# Side-chain substitutions in a nanobody against a DUF1843 protein

The site on this bacterial DUF1843 domain-containing protein poses a problem of mixed chemistry. Its helices and loops present leucine, methionine and tryptophan side chains among glutamines and charged residues, so a binder must cover nonpolar surface without burying polar groups that lack a partner. All structures and changes in binding described here come from computation, and none has been measured.

Target sequence: METSELAKILVALGCPSEKSSEMAAQLDKRAKQLAEQKSRAYDEALQHLLQLMKQGWAAQDRSQ

Starting nanobody (VHH): EVQLVESGGGLVQPGGSLRLSCAASGFTISDAYMHWVRQAPGKGLEWIGRISDGGNTLYAPSLKSLVTISRDNSKNTLYLQMNSLRAEDTATYYCVRALDFGGKWWFGHWGQGTTVTVSS

Numbering runs sequentially along each chain and follows no antibody scheme. In the starting model, the nanobody's third binding loop, CDR3, meets a surface that includes target Met23, Met53 and Trp57. Its framework residues Val37, Leu45, Trp47 and Trp110 gather around target Leu52. Each design makes substitutions in the baseline, the best nanobody so far.

## 1. L58I

Leu58, in the nanobody's CDR2, rests against target Ala59, Gln60 and Ser63. With isoleucine there, predicted binding is essentially unchanged, and the baseline stays. Ile58 still reaches target Gln60 and Ser63. The Ala59 contact and a hydrogen bond from the backbone of nanobody Gly103 to target Gln60 are lost, apparently at little cost.

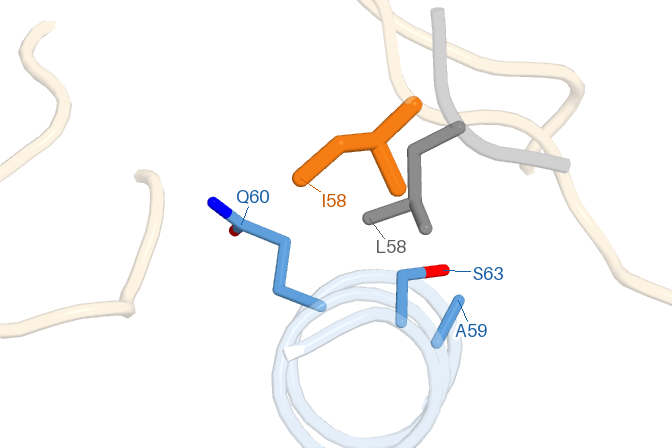
L58I beside target Ala59, Gln60 and Ser63, with the old side chain in gray, the new one in orange and target residues in blue. Here and below, any dashes link polar atoms that lie close in one sampled model; the text counts only contacts that most of the models share.

## 2. L58W/F107N

Leu58 becomes tryptophan, while asparagine replaces CDR3 Phe107, which touches target Leu27, Leu49, Leu52 and Met53. Predicted binding is weaker, and the pair is dropped. The complex cannot be modelled reliably. A polar amide may suit that nonpolar patch poorly, but the added bulk at position 58 could also be responsible.

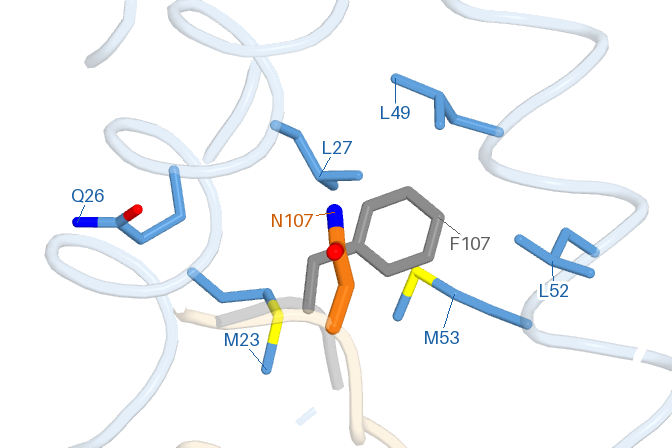
F107N with target Leu27, Leu49, Leu52 and Met53.

## 3. L99G

Glycine removes the side chain of nanobody Leu99, which lies against target Met23. The result is weaker predicted binding, so leucine stays. No dependable structure emerges to show why, though lost nonpolar contact and a more flexible CDR3 are both plausible.

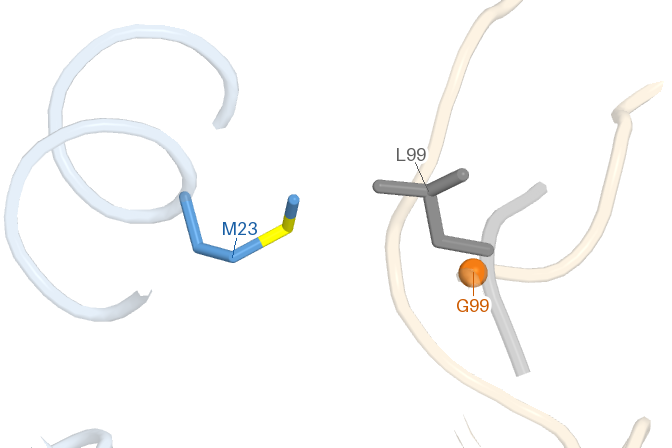
L99G next to target Met23.

## 4. W105F/G108D

Nanobody Trp105 touches target Leu52, Met53 and Gly56, hydrogen-bonds to the Met53 backbone, and bonds through its own backbone to target Trp57. Nanobody Gly108 only grazes target Gln26. With both replaced, predicted binding is much stronger, and this design becomes the baseline.

Phe105 keeps the backbone bond and lies against target Met53, Gly56, Trp57 and Gln60, while Asp108 just brushes target Met23 and Gln26. Target Gln60 now hydrogen-bonds to nanobody Arg50 instead of Gly103, and nanobody Pro61 leaves target Arg62. The smaller ring may fit this helix better, although neither substitution is tested alone.

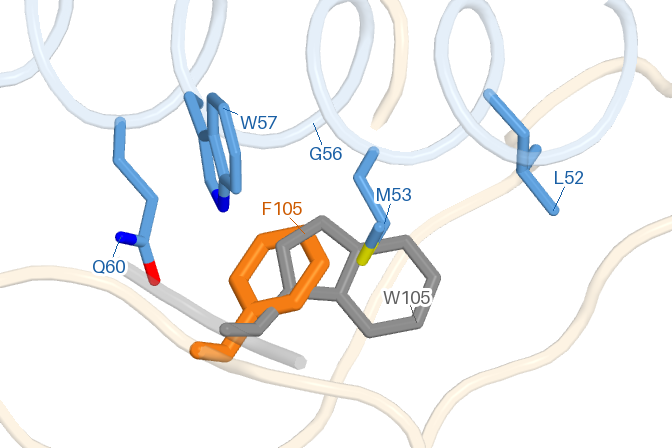
W105F among target Leu52, Met53, Gly56, Trp57 and Gln60.

## 5. F101L

Leucine replaces nanobody Phe101, whose ring meets target Cys15, Pro16, Lys19 and Met23. Binding is predicted to be stronger, and F101L joins the baseline. Leu101 keeps all of these partners except Cys15. An aromatic ring seems unnecessary here, but the contacts do not explain the gain.

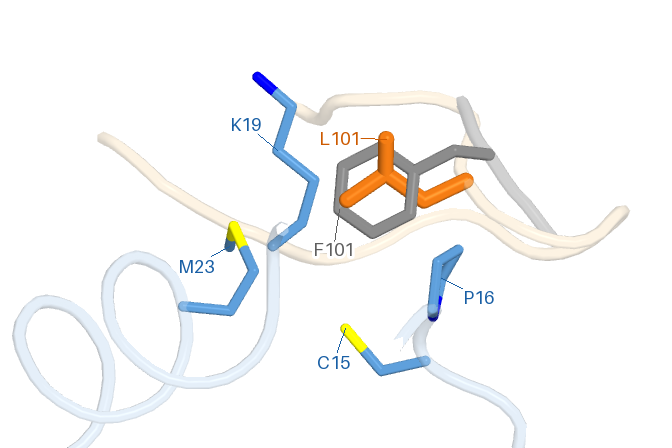
F101L with target Cys15, Pro16, Lys19 and Met23.

## 6. F105V

Nanobody Phe105, spanning target Met53, Gly56, Trp57 and Gln60, is shortened to valine. Predicted binding becomes much weaker, and phenylalanine is retained. Val105 holds only target Trp57, with the backbone bond intact, and is probably too short to cover the helix. New framework contacts with target Lys38 and Arg40 do not compensate, and nanobody Leu45 loses its backbone hydrogen bond to target Gln55.

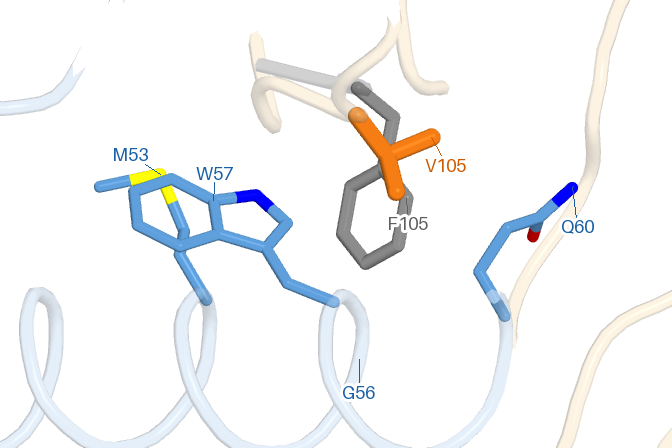
F105V with target Met53, Gly56, Trp57 and Gln60.

## 7. L101Q

Glutamine takes the place of nanobody Leu101, which contacts target Pro16, Lys19 and Met23. This gives much weaker predicted binding and is not kept. Gln101 touches only Pro16. Since the two side chains are similar in size, polarity is the likely cause: an amide is costly to strip of water against a largely nonpolar surface.

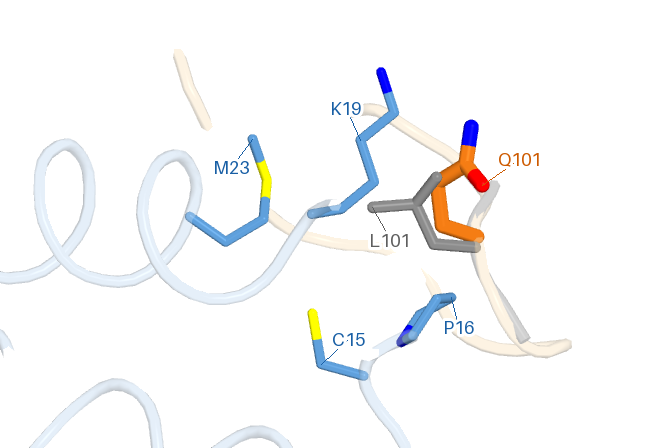
L101Q near target Pro16, Lys19 and Met23.

## 8. D108H/H109T

Both nanobody residues sit at the rim, Asp108 skimming target Met23 and Gln26, and His109 skimming Gln26. Predicted binding holds about level, leaving the baseline as it is. His108 settles against target Glu22, Met23 and Gln26 and hydrogen-bonds to Glu22. Thr109 makes no lasting contact, and the bond from nanobody Leu45 to target Gln55 disappears. Gains and losses may cancel, or the rim may contribute little.

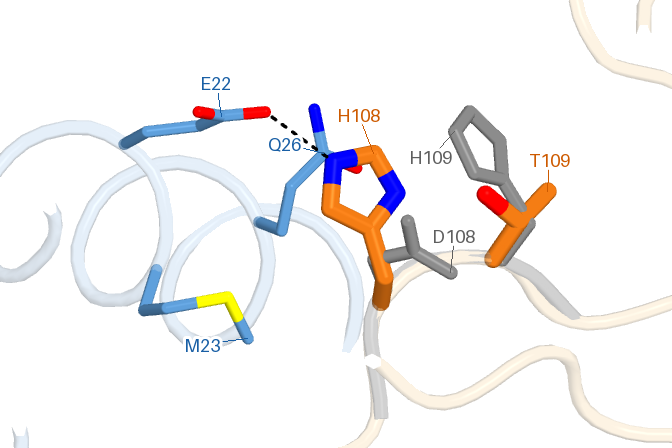
D108H/H109T with target Glu22, Met23 and Gln26.

## 9. F105Y

Tyrosine adds a hydroxyl to the nanobody ring that covers target Met53, Gly56, Trp57 and Gln60. Predicted binding is far weaker, so Phe105 remains. Tyr105 hydrogen-bonds to the backbone of target Gly56 and stays on Trp57, but gives up Met53 and Gln60. Nanobody Leu45 again loses its bond to target Gln55. Accommodating the hydroxyl probably displaces the ring, at a cost that the new bond does not repay.

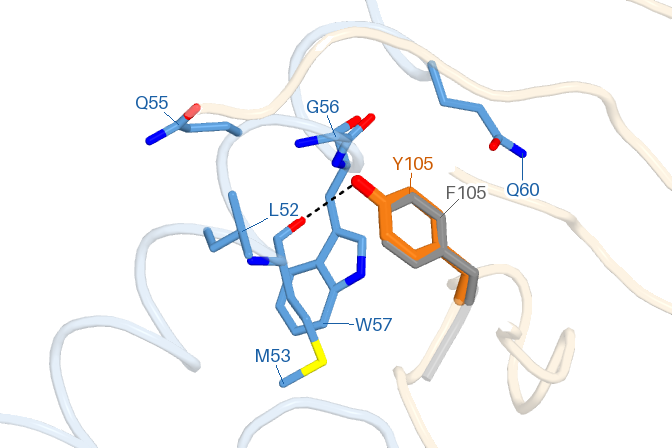
F105Y among target Met53, Gly56, Trp57 and Gln60.

## 10. K104R

Nanobody Lys104 hydrogen-bonds to the backbone of target Leu13 and leans on target Trp57. Arginine makes no appreciable difference to predicted binding and is not adopted. It reproduces both interactions, probably because it too carries a positively charged donor on a long, flexible chain.

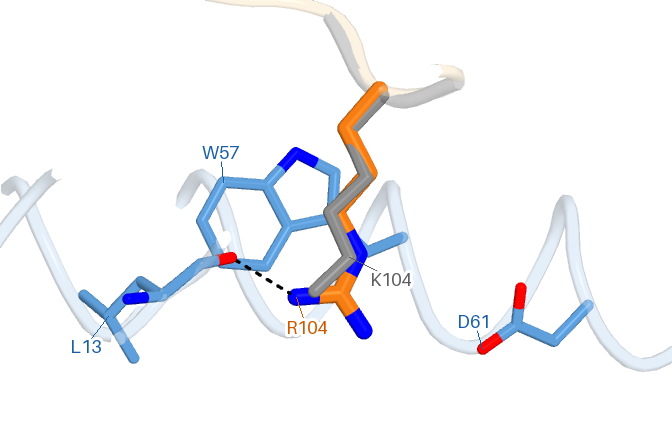
K104R with target Leu13, Trp57 and Asp61.

## 11. G102W

Nanobody Gly102, in only faint contact with target Gly14 and Pro16, becomes tryptophan. Much weaker binding is predicted, and glycine stays. Trp102 rests on target Pro16, and elsewhere the nanobody regains contacts from Trp47 to target Leu52 and from Gly103 to target Gln60, while its Leu101 leaves target Met23. These exchanges do not clearly explain so large a drop. The bulky ring may strain the loop.

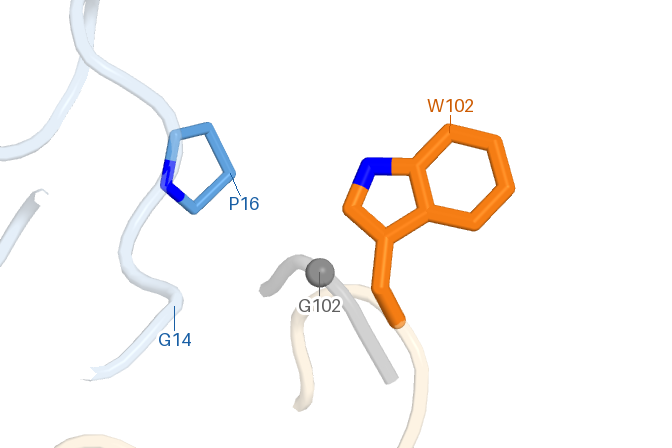
G102W beside target Gly14 and Pro16.

## 12. W106F

Phenylalanine replaces nanobody Trp106, which reaches target Leu10, Leu13, Gly14, Cys15, Met23, Met53 and Trp57. Predicted binding weakens, and the baseline keeps tryptophan. Phe106 misses Leu13 and Gly14, suggesting that a single ring fills the site less completely. Nanobody Leu101 also loses target Met23, while nanobody Gly103 recovers its bond to target Gln60.

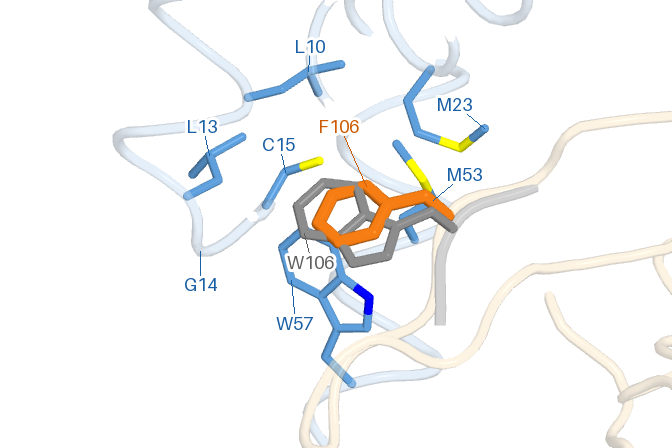
W106F among target Leu10, Leu13, Gly14, Cys15, Met23, Met53 and Trp57.

## 13. W106N

The same tryptophan, with its broad nonpolar footprint, now becomes asparagine. Predicted binding is much weaker, and the substitution is discarded. The model is too uncertain to assign contacts, but a small polar side chain would be expected to match neither the size nor the chemistry of this site.

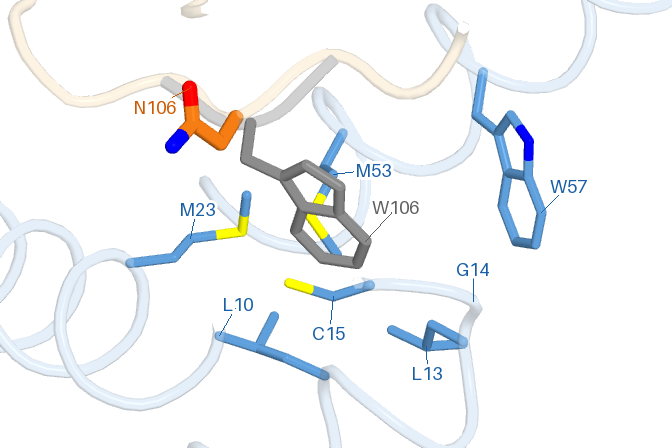
W106N with target Leu10, Leu13, Met23, Met53 and Trp57.

## 14. L58V/G102L

Valine replaces nanobody Leu58 against target Ala59, Gln60 and Ser63, and leucine replaces nanobody Gly102 near target Gly14 and Pro16. The pair leaves predicted binding about the same and is not carried forward. Val58 keeps the same partners and Leu102 meets Pro16, while nanobody Trp47 and Arg50 add contacts with target Leu52 and Gln60, respectively. Unless the substitutions offset each other, position 102 accepts a moderate side chain.

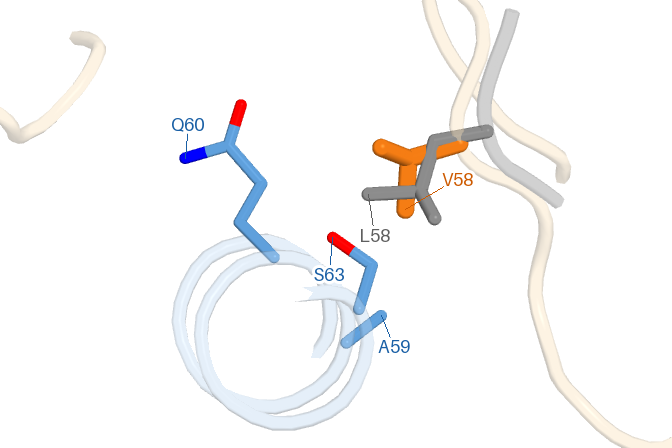
L58V beside target Ala59, Gln60 and Ser63.

## 15. K104I

Isoleucine replaces nanobody Lys104, the residue that links the backbone of target Leu13 with target Trp57. Predicted binding is far weaker, so lysine stays. No trustworthy arrangement of the complex is found. Given that arginine is tolerated, the position likely needs length and a charged hydrogen-bond donor, and isoleucine offers neither.

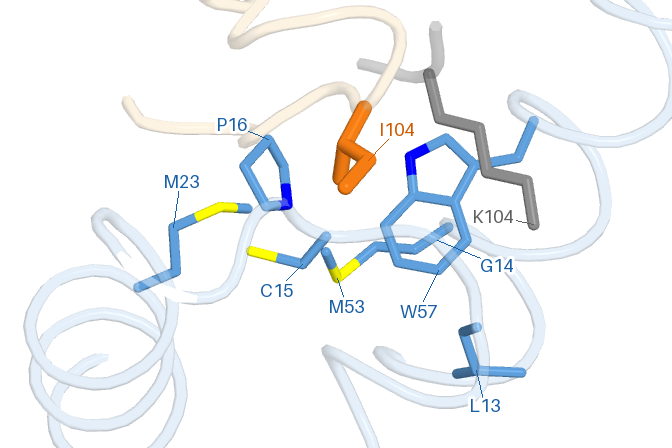
K104I near target Leu13, Gly14, Cys15 and Trp57.

## 16. W106V

Valine replaces nanobody Trp106, which bridges from target Leu10 and Leu13 to Met53 and Trp57. The prediction is weaker binding, and the baseline stands. Val106 touches only target Met23 and Met53. Nanobody Lys104 trades its bond to target Leu13 for contact with Gly14 and Cys15, nanobody Leu101 leaves target Pro16, and nanobody Arg50 loses its bond to target Gln60. Valine costs less than asparagine, plausibly because it remains nonpolar.

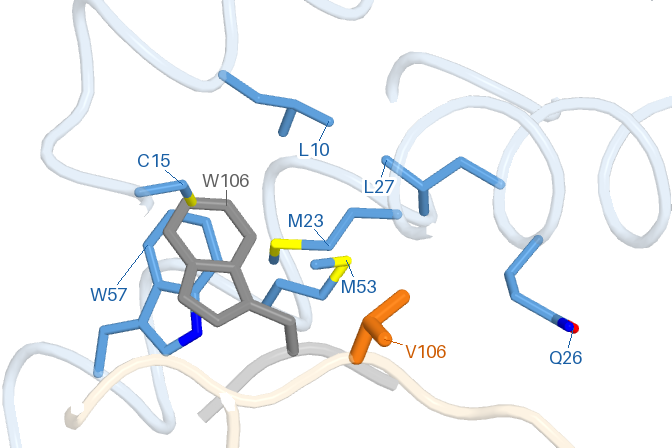
W106V with target Leu10, Cys15, Met23, Met53 and Trp57.

## 17. F105R/F107L

Two nanobody rings are replaced: Phe105, on target Met53, Gly56, Trp57 and Gln60, and Phe107, now on target Leu52 and Met53. Together the substitutions make predicted binding much weaker, and neither is kept.

Arg105 retains the backbone bond to target Trp57 and hydrogen-bonds to Gln60, but lies against Gln60 alone. Leu107 keeps both partners. Nanobody Leu45 and Trp47 lose their backbone bonds to target Gln55, and Trp47 leaves target Gly56. The contacts point toward the arginine, though its effect is not isolated.

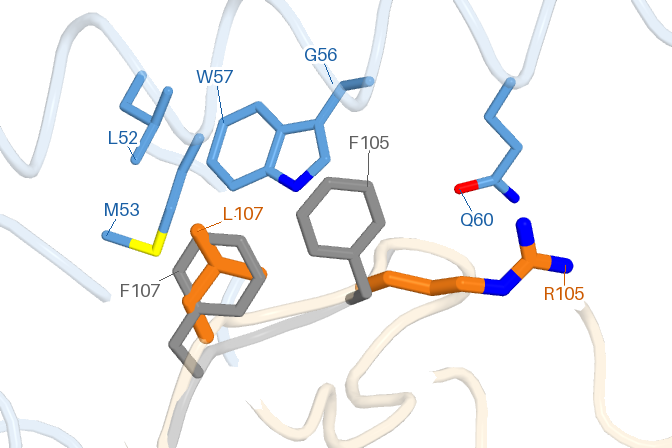
F105R/F107L with target Leu52, Met53, Gly56, Trp57 and Gln60.

## 18. F107P

Proline replaces nanobody Phe107 at its contact with target Leu52 and Met53. Predicted binding is stronger, making this design the baseline. Pro107 touches only Met53. Nanobody Trp47 regains target Leu52 and the backbone of nanobody Lys43 bonds to target Arg40, while nanobody Leu101 loses target Met23. Because direct contact at position 107 shrinks, the benefit may come from proline restricting the loop to a suitable shape or letting the framework sit closer.

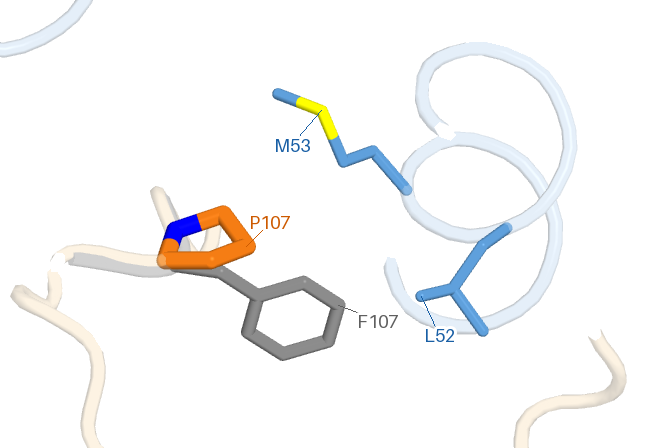
F107P beside target Leu52 and Met53.

## What the predictions favor

The best design carries F101L/W105F/F107P/G108D. Its predicted binding is much stronger than that of the starting nanobody, and its interface is modelled with confidence.

Final sequence: EVQLVESGGGLVQPGGSLRLSCAASGFTISDAYMHWVRQAPGKGLEWIGRISDGGNTLYAPSLKSLVTISRDNSKNTLYLQMNSLRAEDTATYYCVRALDLGGKFWPDHWGQGTTVTVSS

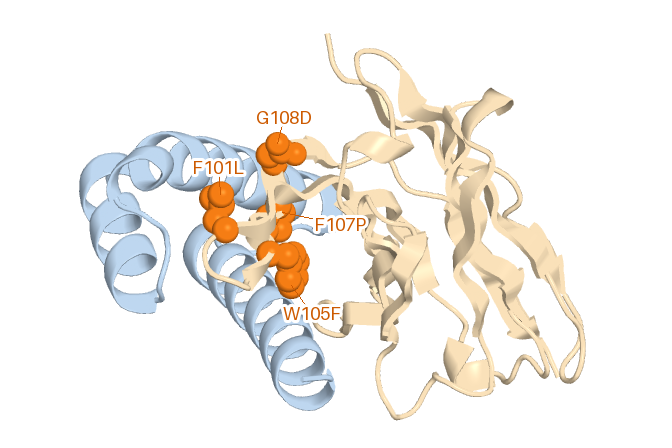
The whole final complex, with the target in pale blue, the nanobody in pale orange and the side chains of F101L/W105F/F107P/G108D as orange spheres.

The predictions favor closely fitted nonpolar side chains in CDR3. Position 105 does best with phenylalanine against target Met53, Gly56 and Trp57, and position 106 with tryptophan reaching from target Leu10 to Trp57. Leucine suits position 101, on target Pro16 and Lys19, and position 99, on target Met23. Position 104 prefers lysine or arginine for bonding to the backbone of target Leu13, and position 107 does better with proline than with phenylalanine. The nanobody's Val37, Leu45, Trp47 and Trp110 cover target Leu52, although no design varies them.

Nanobody positions 58, 108 and 109 appear more permissive. Asp108 ends up near the like charge of target Glu22, and its own value is unproven. The changes to avoid are polar groups at 101, 105 or 106, smaller side chains than the favored ones at 99, 105 or 106, isoleucine at 104 and tryptophan at 102. In these models, an added hydrogen bond at position 105 does not make up for lost nonpolar fit.